# A minibinder on the helices and strands of a Photobacterium acetyltransferase

The surface covered by this binder, on a putative acetyltransferase from Photobacterium, runs from a helix bearing charged and nonpolar side chains, across several strands, to the polar loops beside them. The binder has 79 residues and faces this surface with two helices, preceded by a short N-terminal loop.

Target sequence: MITIKPAQSIDQNAIAQLHATSWQAVYAGLLDEQYLSKGVFSERGTIWQHRFSQPSANQRIFVASEQKKLLGFICIYLDQSDAQGTLIENLHVDTGTKGKGVGKALLQHAARVIQAEASHNGAYLEVLSQNVSAQRFYDYFGGNPVLSQQWQAPEGSLVDELVYQWEQIATILER

Starting binder: QLRPYSYEFIEKRFIQLAKDIEDPELKERFYEIARERYREFLRRIEGKSPEEARELFEEFIRDLSEEAERLVREGEEAS

The two are predicted to dock like this:
């Protein structure tokens, strides 16, 4: 049975590890190889230590778990942009659980939280232009690519990305 | 055109700017200020040209750097 709960500080290291390993797969060939092989774990650890020790009031983090095993997480910032609404900062699912609907469950859980707690009805995220599978996932949930831009990765590389937007997060729940 | 406006990049800059603020309460206050100013920055760049947005970004970072320096001095005086 998959459960979705607010993340606790005990989840910090598992989230950082999953985030780093997800980046190793997604950014292979796009970011510096030394960073992806080693540095990414320390760097993501620092980010997650900050997010758990100094959480902003609009930060929400949820974990999907099965029998104490972390299957995925989502991190959002409510009303981060007056124009676009809530930022969906991260959505990552363990590759070993692909096909169990964890990504859908996390995204829909976040949509319900946005609907209940945010002032703005919309949401946005940034996705790598080369990450076609993630784009198809967001397309399925009614997201629209509205902007192309470059993102500077933590190790300094520039990568192309798209900004996806939902004008109404209710669309996510209708799928 | 380079637009380092993603929250991921900015969050790393916040951590770097706050590194010398040793008082936990002052560090927390810095992050609150920084996050609010980031939201204000996002509002200010709406409809701006890439060049205008870059100038606003440089102003935003400079103002945060000055804020971090002020909080370091405040922590030293309060000891």
């Amino acid at each position: 049975m998959i459960t979705i709960k607010p993340a606790q500080s005990i989840d910090q290291n598992a989230i950082a590890q999953l985030h780093a390993t997800s980046w190793q797969a997604v950014y292979a060939g796009l970011l510096d190889e030394q960073y992806l092989s080693k540095g990414v774990f320390s760097e993501r650890g620092t980010i997650w230590q900050h997010r758990f020790s100094q959480p902003s009031a609009n930060q929400r983090i949820f974990v999907a778990s099965e029998q104490k095993k972390l299957l995925g997480f989502i991190c959002i910032y409510l009303d981060q942009s007056d124009a676009q609404g809530t930022l969906i900062e991260n959505l990552h699912v363990d590759t070993g659980t692909k096909g169990k609907g964890v990504g859908k469950a996390l995204l829909q859980h976040a949509a319900r939280v946005i609907q209940a707690e945010a002032s703005h009805n919309g949401a946005y995220l940034e996705v790598l232009s080369q990450n076609v599978s993630a784009q198809r996932f967001y397309d399925y949930f009614g997201g629209n690519p509205v902007l192309s831009q470059q993102w500077q990765a933590p190790e300094g590389s520039l990568v192309d990305e798209l900004v996806y937007q939902w004008e109404q997060i209710a669309t996510i729940l209708e799928r | 055109q380079l637009r380092p406006y993603s929250y991921e990049f900015i969050e790393k800059r916040f951590i770097q700017l706050a590194k010398d603020i040793e008082d936990p309460e002052l560090k927390e206050r810095f992050y609150e200020i920084a996050r609010e100013r980031y939201r204000e920055f996002l509002r200010r760049i709406e409809g701006k040209s890439p060049e205008e947005a870059r100038e606003l970004f440089e102003e935003f970072i400079r103002d945060l750097s000055e804020e971090a320096e002020r909080l370091v001095r405040e922590g030293e005086e309060a000891s």

Every structure and every effect on binding described here is computed, not measured. Each trial is made from, and compared with, the best design so far, called the reference.

## Helix 2 and the target's loops

Trial 1 is R35G. The binder's Arg35, in helix 2, hydrogen-bonds to the backbone of target Gln54 and rests against Ser56. Predicted affinity is far lower, and no reliable bound arrangement emerges. Glycine removes the side chain and favors helices poorly, so both anchoring and fold may suffer.

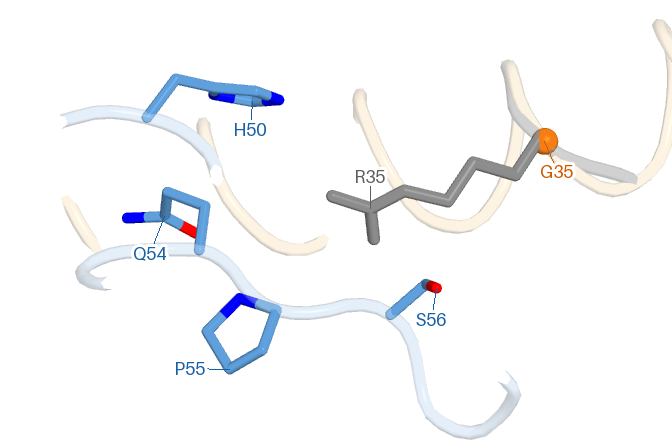
R35G, laid onto the reference pose near target His50, Gln54, Pro55 and Ser56, with the old side chain gray, the new residue orange and target residues blue. Throughout, dashed lines are the polar contacts of just the one model drawn; some don't hold up in repeat predictions, and the text doesn't count them.

Trial 2 combines Q1Y+R39V. Binder Gln1 has no lasting partner, while Arg39 hydrogen-bonds to the backbone of target Asp79, lies against Gln80 and forms a salt bridge with Asp82. The pair gives much lower predicted affinity and leaves the binder's placement uncertain. Valine's inability to make those polar contacts is a plausible cause, though this trial does not separate the mutations.

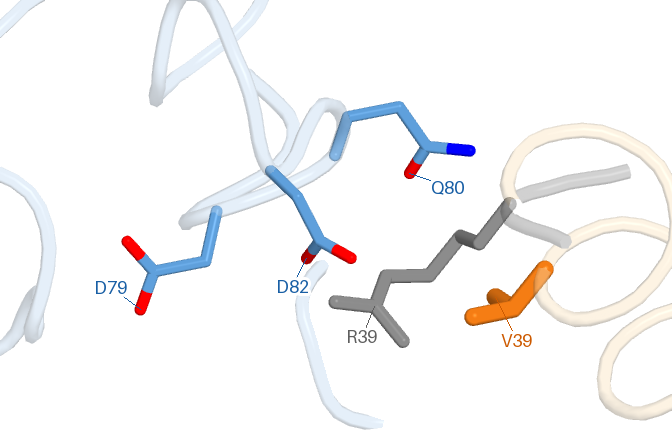
R39V beside target Asp79, Gln80 and Asp82.

## Helix 1 and the target's helices

In trial 3, I15Q replaces a binder isoleucine that leans on target His50. Predicted affinity falls far below that of the reference, still the starting design. There is no trustworthy complex to inspect, but a flexible amide probably covers the histidine ring less well than a compact hydrocarbon.

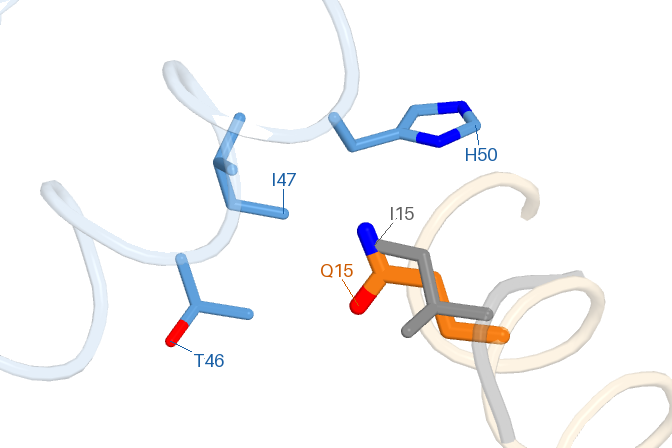
I15Q, laid onto the reference pose, with target Thr46, Ile47 and His50.

Trial 4 makes K12L+Y38F. Binder Lys12 only grazes target Glu43 and Pro154, and binder Tyr38 sits against target Gln80. Predicted affinity is higher, and both mutations enter the reference. Leu12 now nestles against target Glu43, Ile47 and Pro154, whereas Phe38 hardly reaches Gln80. Nearby, binder Glu8 gains contact with target Ile47 and loses its salt bridge to Arg51. Better nonpolar packing at position 12 is a reasonable reading, but neither mutation can be credited alone.

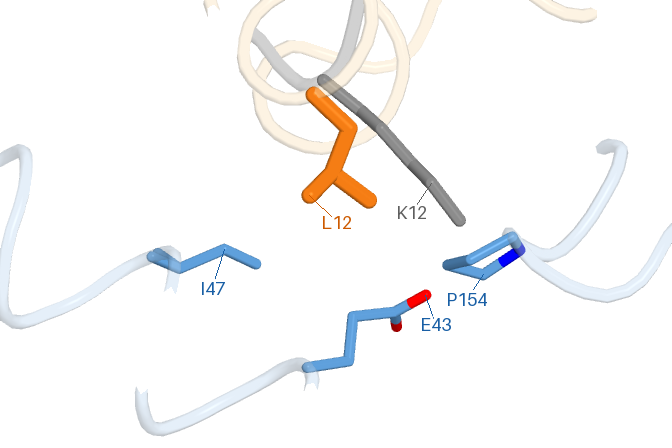
K12L among target Glu43, Ile47 and Pro154.

Trial 5, E8V, alters a binder glutamate in mixed surroundings: it touches target Trp23 and Ile47 and pairs with Arg44, but also lies near the like charges of Glu43 and Glu89. The variant has lower predicted affinity. Valine keeps the Trp23 and Ile47 contacts but cannot form the salt bridge, and binder Ser6 loses its hydrogen bond to target Trp151. Relief from repulsion apparently does not make up for disturbing this polar network.

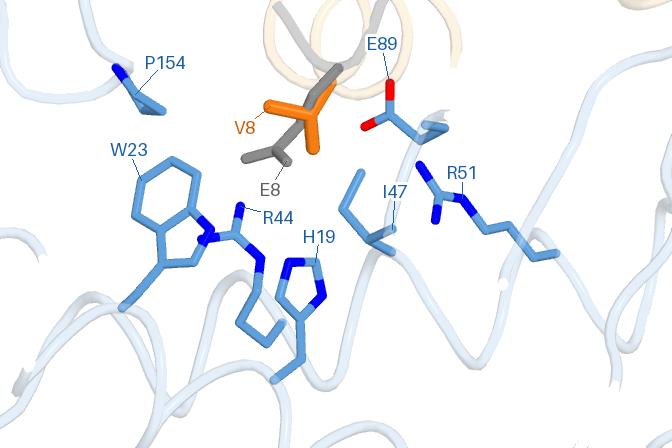
E8V with surrounding target residues, including Trp23, Arg44, Ile47 and Glu89.

## The N-terminal loop and the Trp151 strand

Trial 6 is Q1E, at the binder's first residue, which holds no stable contact. Predicted affinity is essentially unchanged, so the reference stays. The glutamate merely brushes the target strand from Leu147 to Gln150, where its charge finds no evident partner.

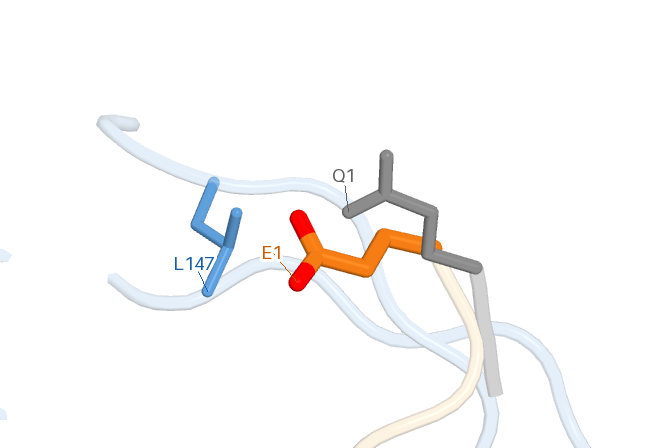
Q1E near target Leu147.

Trial 7 introduces S6R just ahead of helix 1, where the binder's serine touches and hydrogen-bonds to target Trp151. Predicted affinity comes out higher, and Arg6 is carried forward. The arginine still lies against Trp151 and now forms a salt bridge with target Glu161, while binder Phe9 gains packing against target Trp23 and Trp151. A long basic side chain probably suits this spot because its stem can cover the indole while its tip reaches the acid.

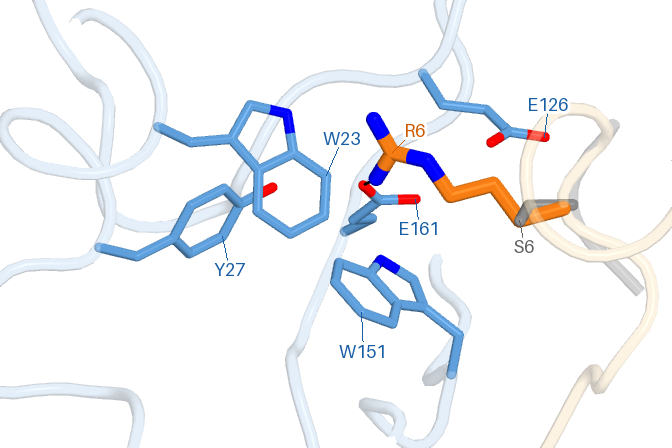
S6R with target Trp23, Tyr27, Glu126, Trp151 and Glu161.

Trial 8, L2N, changes a binder leucine that rests on target Trp151 in this reference. The result is lower predicted affinity. Asn2 leaves the tryptophan and makes only glancing contact with target Gln150. The short amide may be costly to draw out of water, or may favor a different loop shape, but the contacts do not settle this.

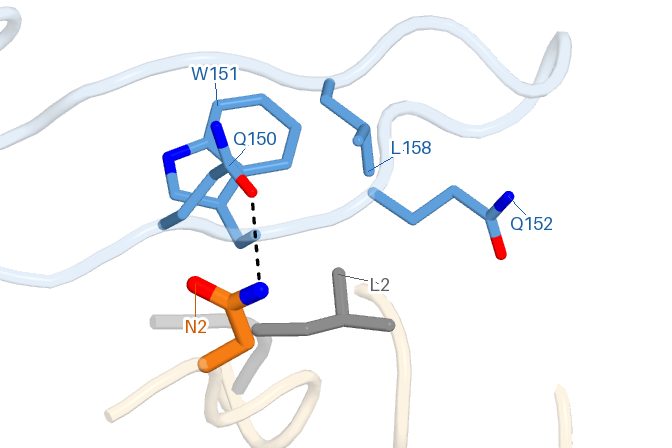
L2N near target Gln150, Trp151, Gln152 and Leu158.

In trial 9, R6K exchanges the binder arginine that spans target Trp151 and Glu161 for another basic residue. Predicted affinity holds about level, and the reference keeps arginine. Lysine preserves both contacts and adds a salt bridge to target Glu126. This suggests that reach and positive charge matter more than the particular charged group.

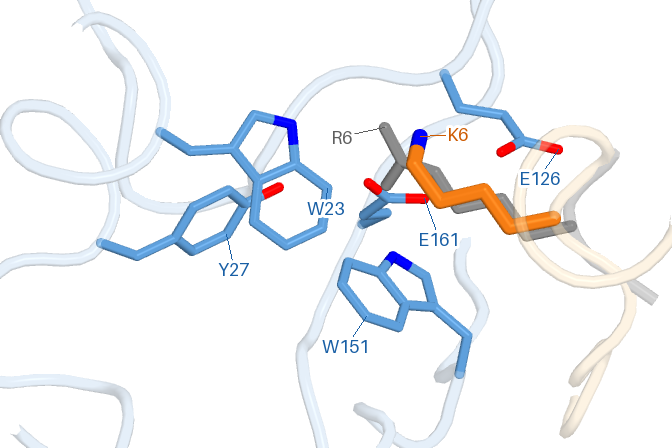
R6K with target Trp23, Tyr27, Glu126, Trp151 and Glu161.

Trial 10 makes Q1Y alone, with binder Gln1 now sharing a main-chain hydrogen bond with target Gln150. There is little change in predicted affinity, and the mutation is not kept. Tyr1 skims target Gln149 and Gln150, while binder Arg3 picks up a hydrogen bond to Gln149. This tolerance points to R39V as the likelier problem in trial 2, although the reference has changed since then.

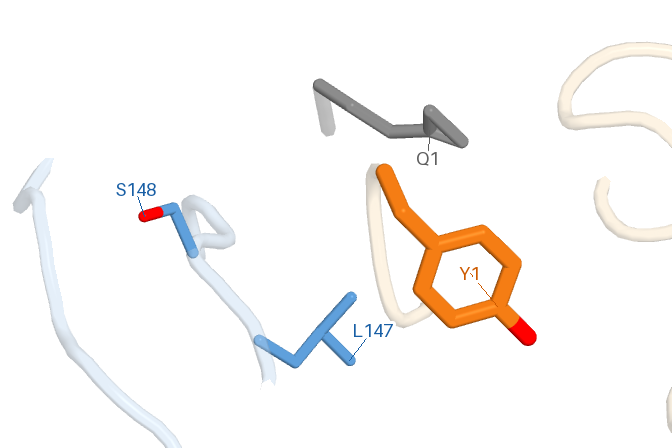
Q1Y near target Leu147 and Ser148, with the old binder laid onto the new pose.

Trial 11, L2A, trims the binder leucine lying on target Trp151 to a methyl group. Predicted affinity is about the same, and leucine stays. Ala2 scarcely meets target Leu147 and Gln149, but binder Arg3 gains hydrogen bonds to target Tyr124 and Gln149, which may compensate. Losing the tryptophan contact therefore seems insufficient to explain the asparagine result.

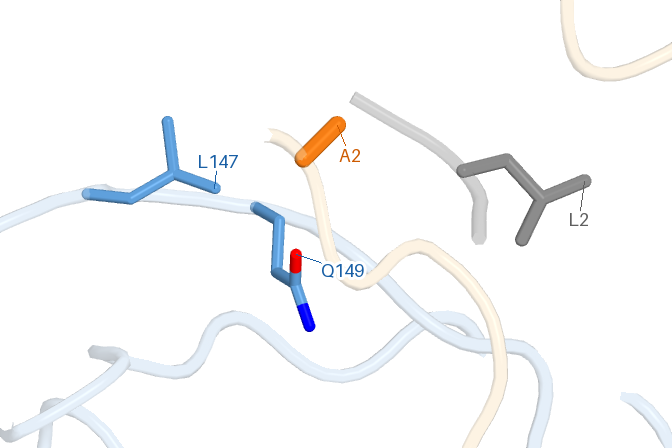
L2A near target Leu147 and Gln149, with the old binder laid onto the new pose.

## The first turns of helix 1

Trial 12 pairs E8K+R43V. Binder Glu8 touches target Trp23, forms a salt bridge with Arg44 and has a backbone hydrogen bond to the like-charged Glu89; binder Arg43 lies against target Asp82. Predicted affinity is far lower, with no dependable docking geometry. Lysine could be repelled by the target's Arg44 and Arg51, and valine removes a positive charge beside Asp82. Either or both may be responsible.

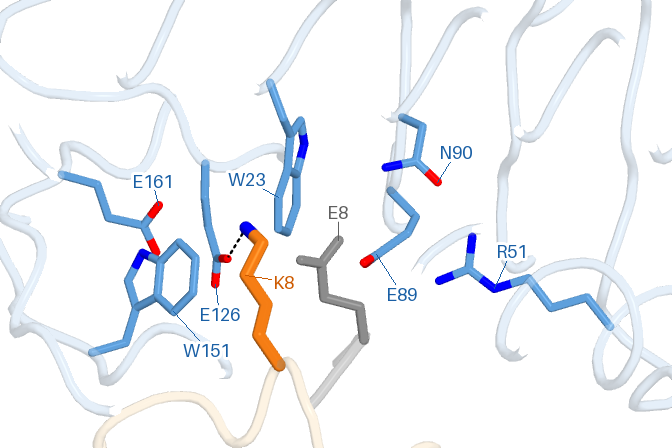
E8K with nearby target residues, including Trp23, Arg51, Glu89 and Asn90.

Trial 13, L12V, shortens the binder leucine that now covers target Glu43, Thr46 and Ile47. This leaves predicted affinity much lower. Valine retains only Ile47, and a new hydrogen bond from binder Glu8 to target Asn90 does not rescue it. Being nonpolar is evidently not enough: the position seems to need leucine's reach, and valine's branching next to the backbone is also less suited to a helix.

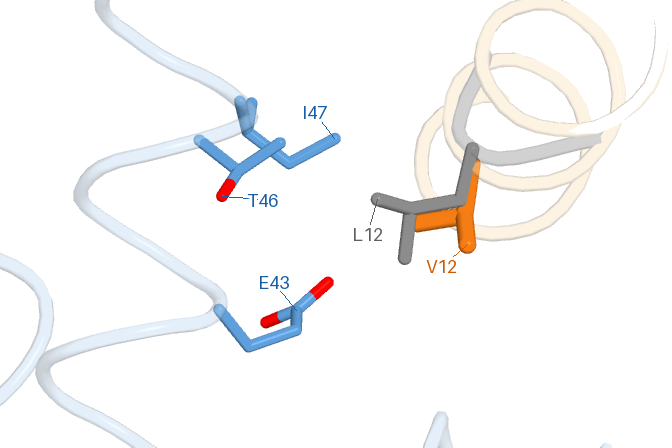
L12V against target Glu43, Thr46 and Ile47.

## The strand edge at Gln150 and the helix face at Arg51

Trial 14 is P4G, at a binder loop proline with no persistent target contact. Predicted affinity is higher, making this the new reference. Gly4 forms a main-chain hydrogen bond with target Gln150, and binder Leu2 settles against target Gln149. Glycine has the amide hydrogen that proline lacks and much more torsional freedom, either of which could help the loop pair with the strand. Binder Glu8 loses its salt bridge to target Arg44, so that pairing appears dispensable here.

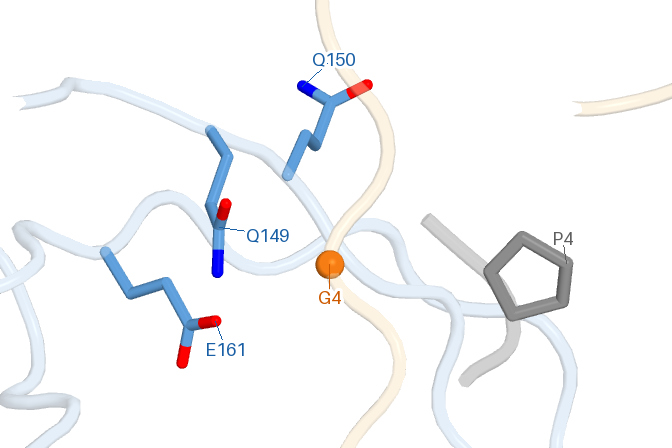
P4G near target Gln149, Gln150 and Glu161, with the old binder laid onto the new pose.

In trial 15, R3Y replaces a binder arginine in only marginal contact with target Gln149 and Gln150. Predicted affinity barely moves, and the reference stands. Tyrosine lies against target Gln150 and Trp151 and hydrogen-bonds to the backbone of Gln152. Why these added contacts bring no gain is unclear.

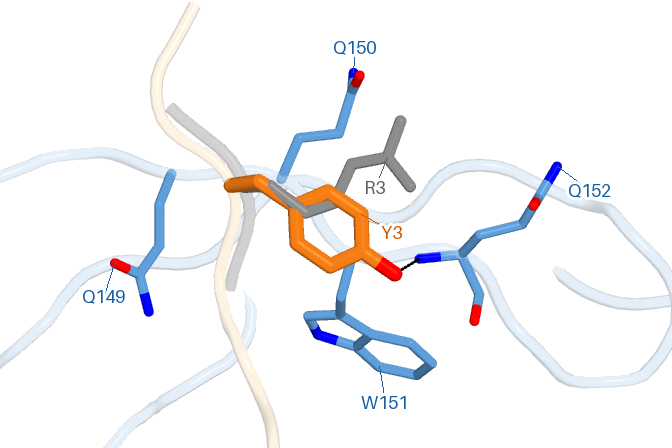
R3Y along target Gln149, Gln150, Trp151 and Gln152.

Trial 16 makes E11D in helix 1. Binder Glu11 lies against target Arg51 and forms a salt bridge with it, while sitting near the acidic Glu89. Far lower predicted affinity follows, and the complex cannot be modelled with confidence. Since the charge is conserved, geometry is the likely issue: aspartate may be too short to reach Arg51 well, and it is a poorer helix former.

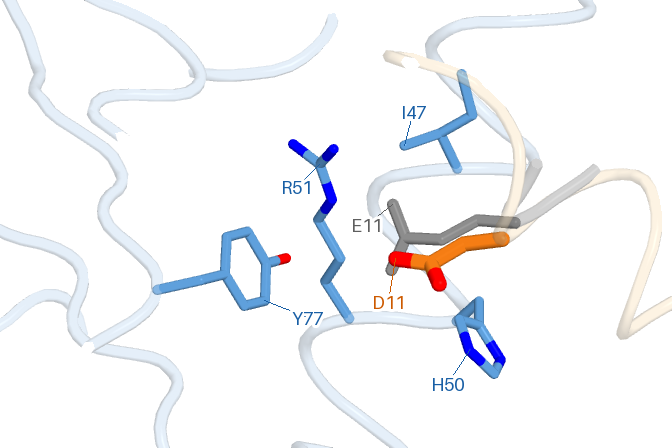
E11D, laid onto the reference pose, with target Ile47, His50, Arg51 and Tyr77.

Trial 17 is L2Y. Binder Leu2 now contacts target Leu147 and Gln149 and shares a main-chain hydrogen bond with Gln150. Predicted affinity is comparable, so leucine remains. Tyrosine keeps the Leu147 contact and the hydrogen bond, consistent with a loop held more by its backbone than by a close fit of this side chain.

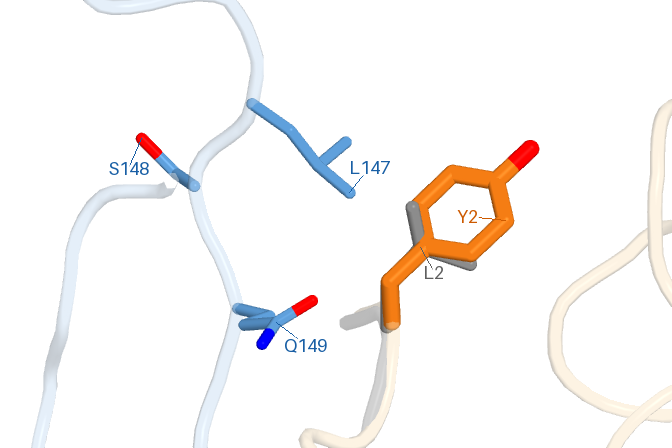
L2Y beside target Leu147, Ser148 and Gln149.

Trial 18 combines G4N+R43K. Binder Gly4 pairs through its backbone with target Gln150, and binder Arg43 forms a salt bridge with target Asp82. Together the mutations give lower predicted affinity, and neither is kept. Lys43 preserves the salt bridge, but Asn4 turns to target Gln152, and the backbone pairing with Gln150 passes from binder residues 2 and 4 to residues 1 and 3. This shift in register may explain the loss, though the mutations are not tested separately.

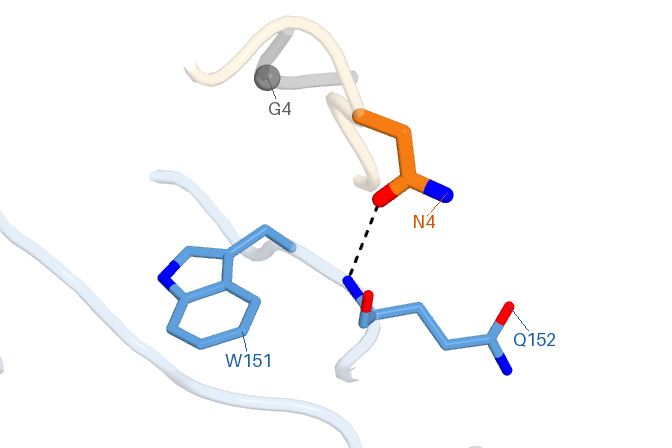
G4N near target Trp151 and Gln152, with the old binder laid onto the new pose.

## The interface as a whole

The best design is the one from trial 14, carrying P4G+S6R+K12L+Y38F. Its predicted affinity is far higher than that of the starting binder, and its interface is modelled with confidence.

Final binder: QLRGYRYEFIELRFIQLAKDIEDPELKERFYEIARERFREFLRRIEGKSPEEARELFEEFIRDLSEEAERLVREGEEAS

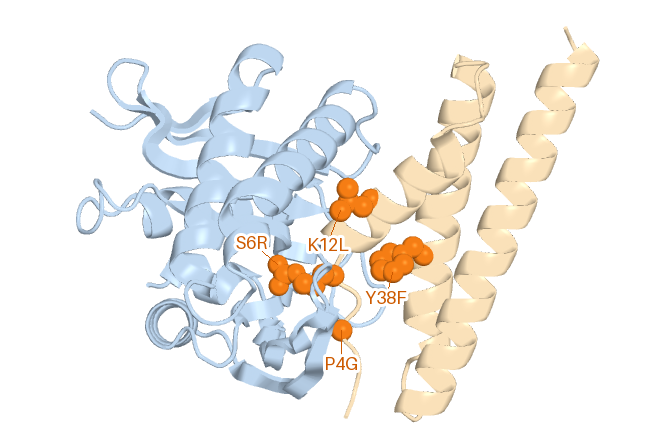
The final complex, with the target pale blue, the binder pale orange and the side chains that differ from the start as orange spheres.

On binder helix 1, the predictions favor side chains whose length and chemistry both match the target's helix: glutamate at 11 for Arg51, leucine at 12 across Glu43, Thr46 and Ile47, and nonpolar isoleucine at 15 against His50. Position 8 does best as glutamate among the variants tried. Binder Tyr7, Phe9 and Tyr31 supply aromatic packing, but their importance is untested.

On helix 2, they favor keeping Arg35 against the target's Gln54 loop and, less certainly, basic residues at 39 and 43 near target Gln80 and Asp82. In the N-terminal loop, they favor arginine or lysine at 6, spanning target Trp151 and Glu161, and glycine at 4 for backbone pairing with target Gln150. Binder positions 1 to 3 accept most of the substitutions tried, apart from asparagine at 2.

The changes the predictions most clearly warn against are shortening binder residue 11 or 12, making 15 polar and removing the side chain at 35. On this helical face, even a conservative mutation can leave predicted affinity far lower.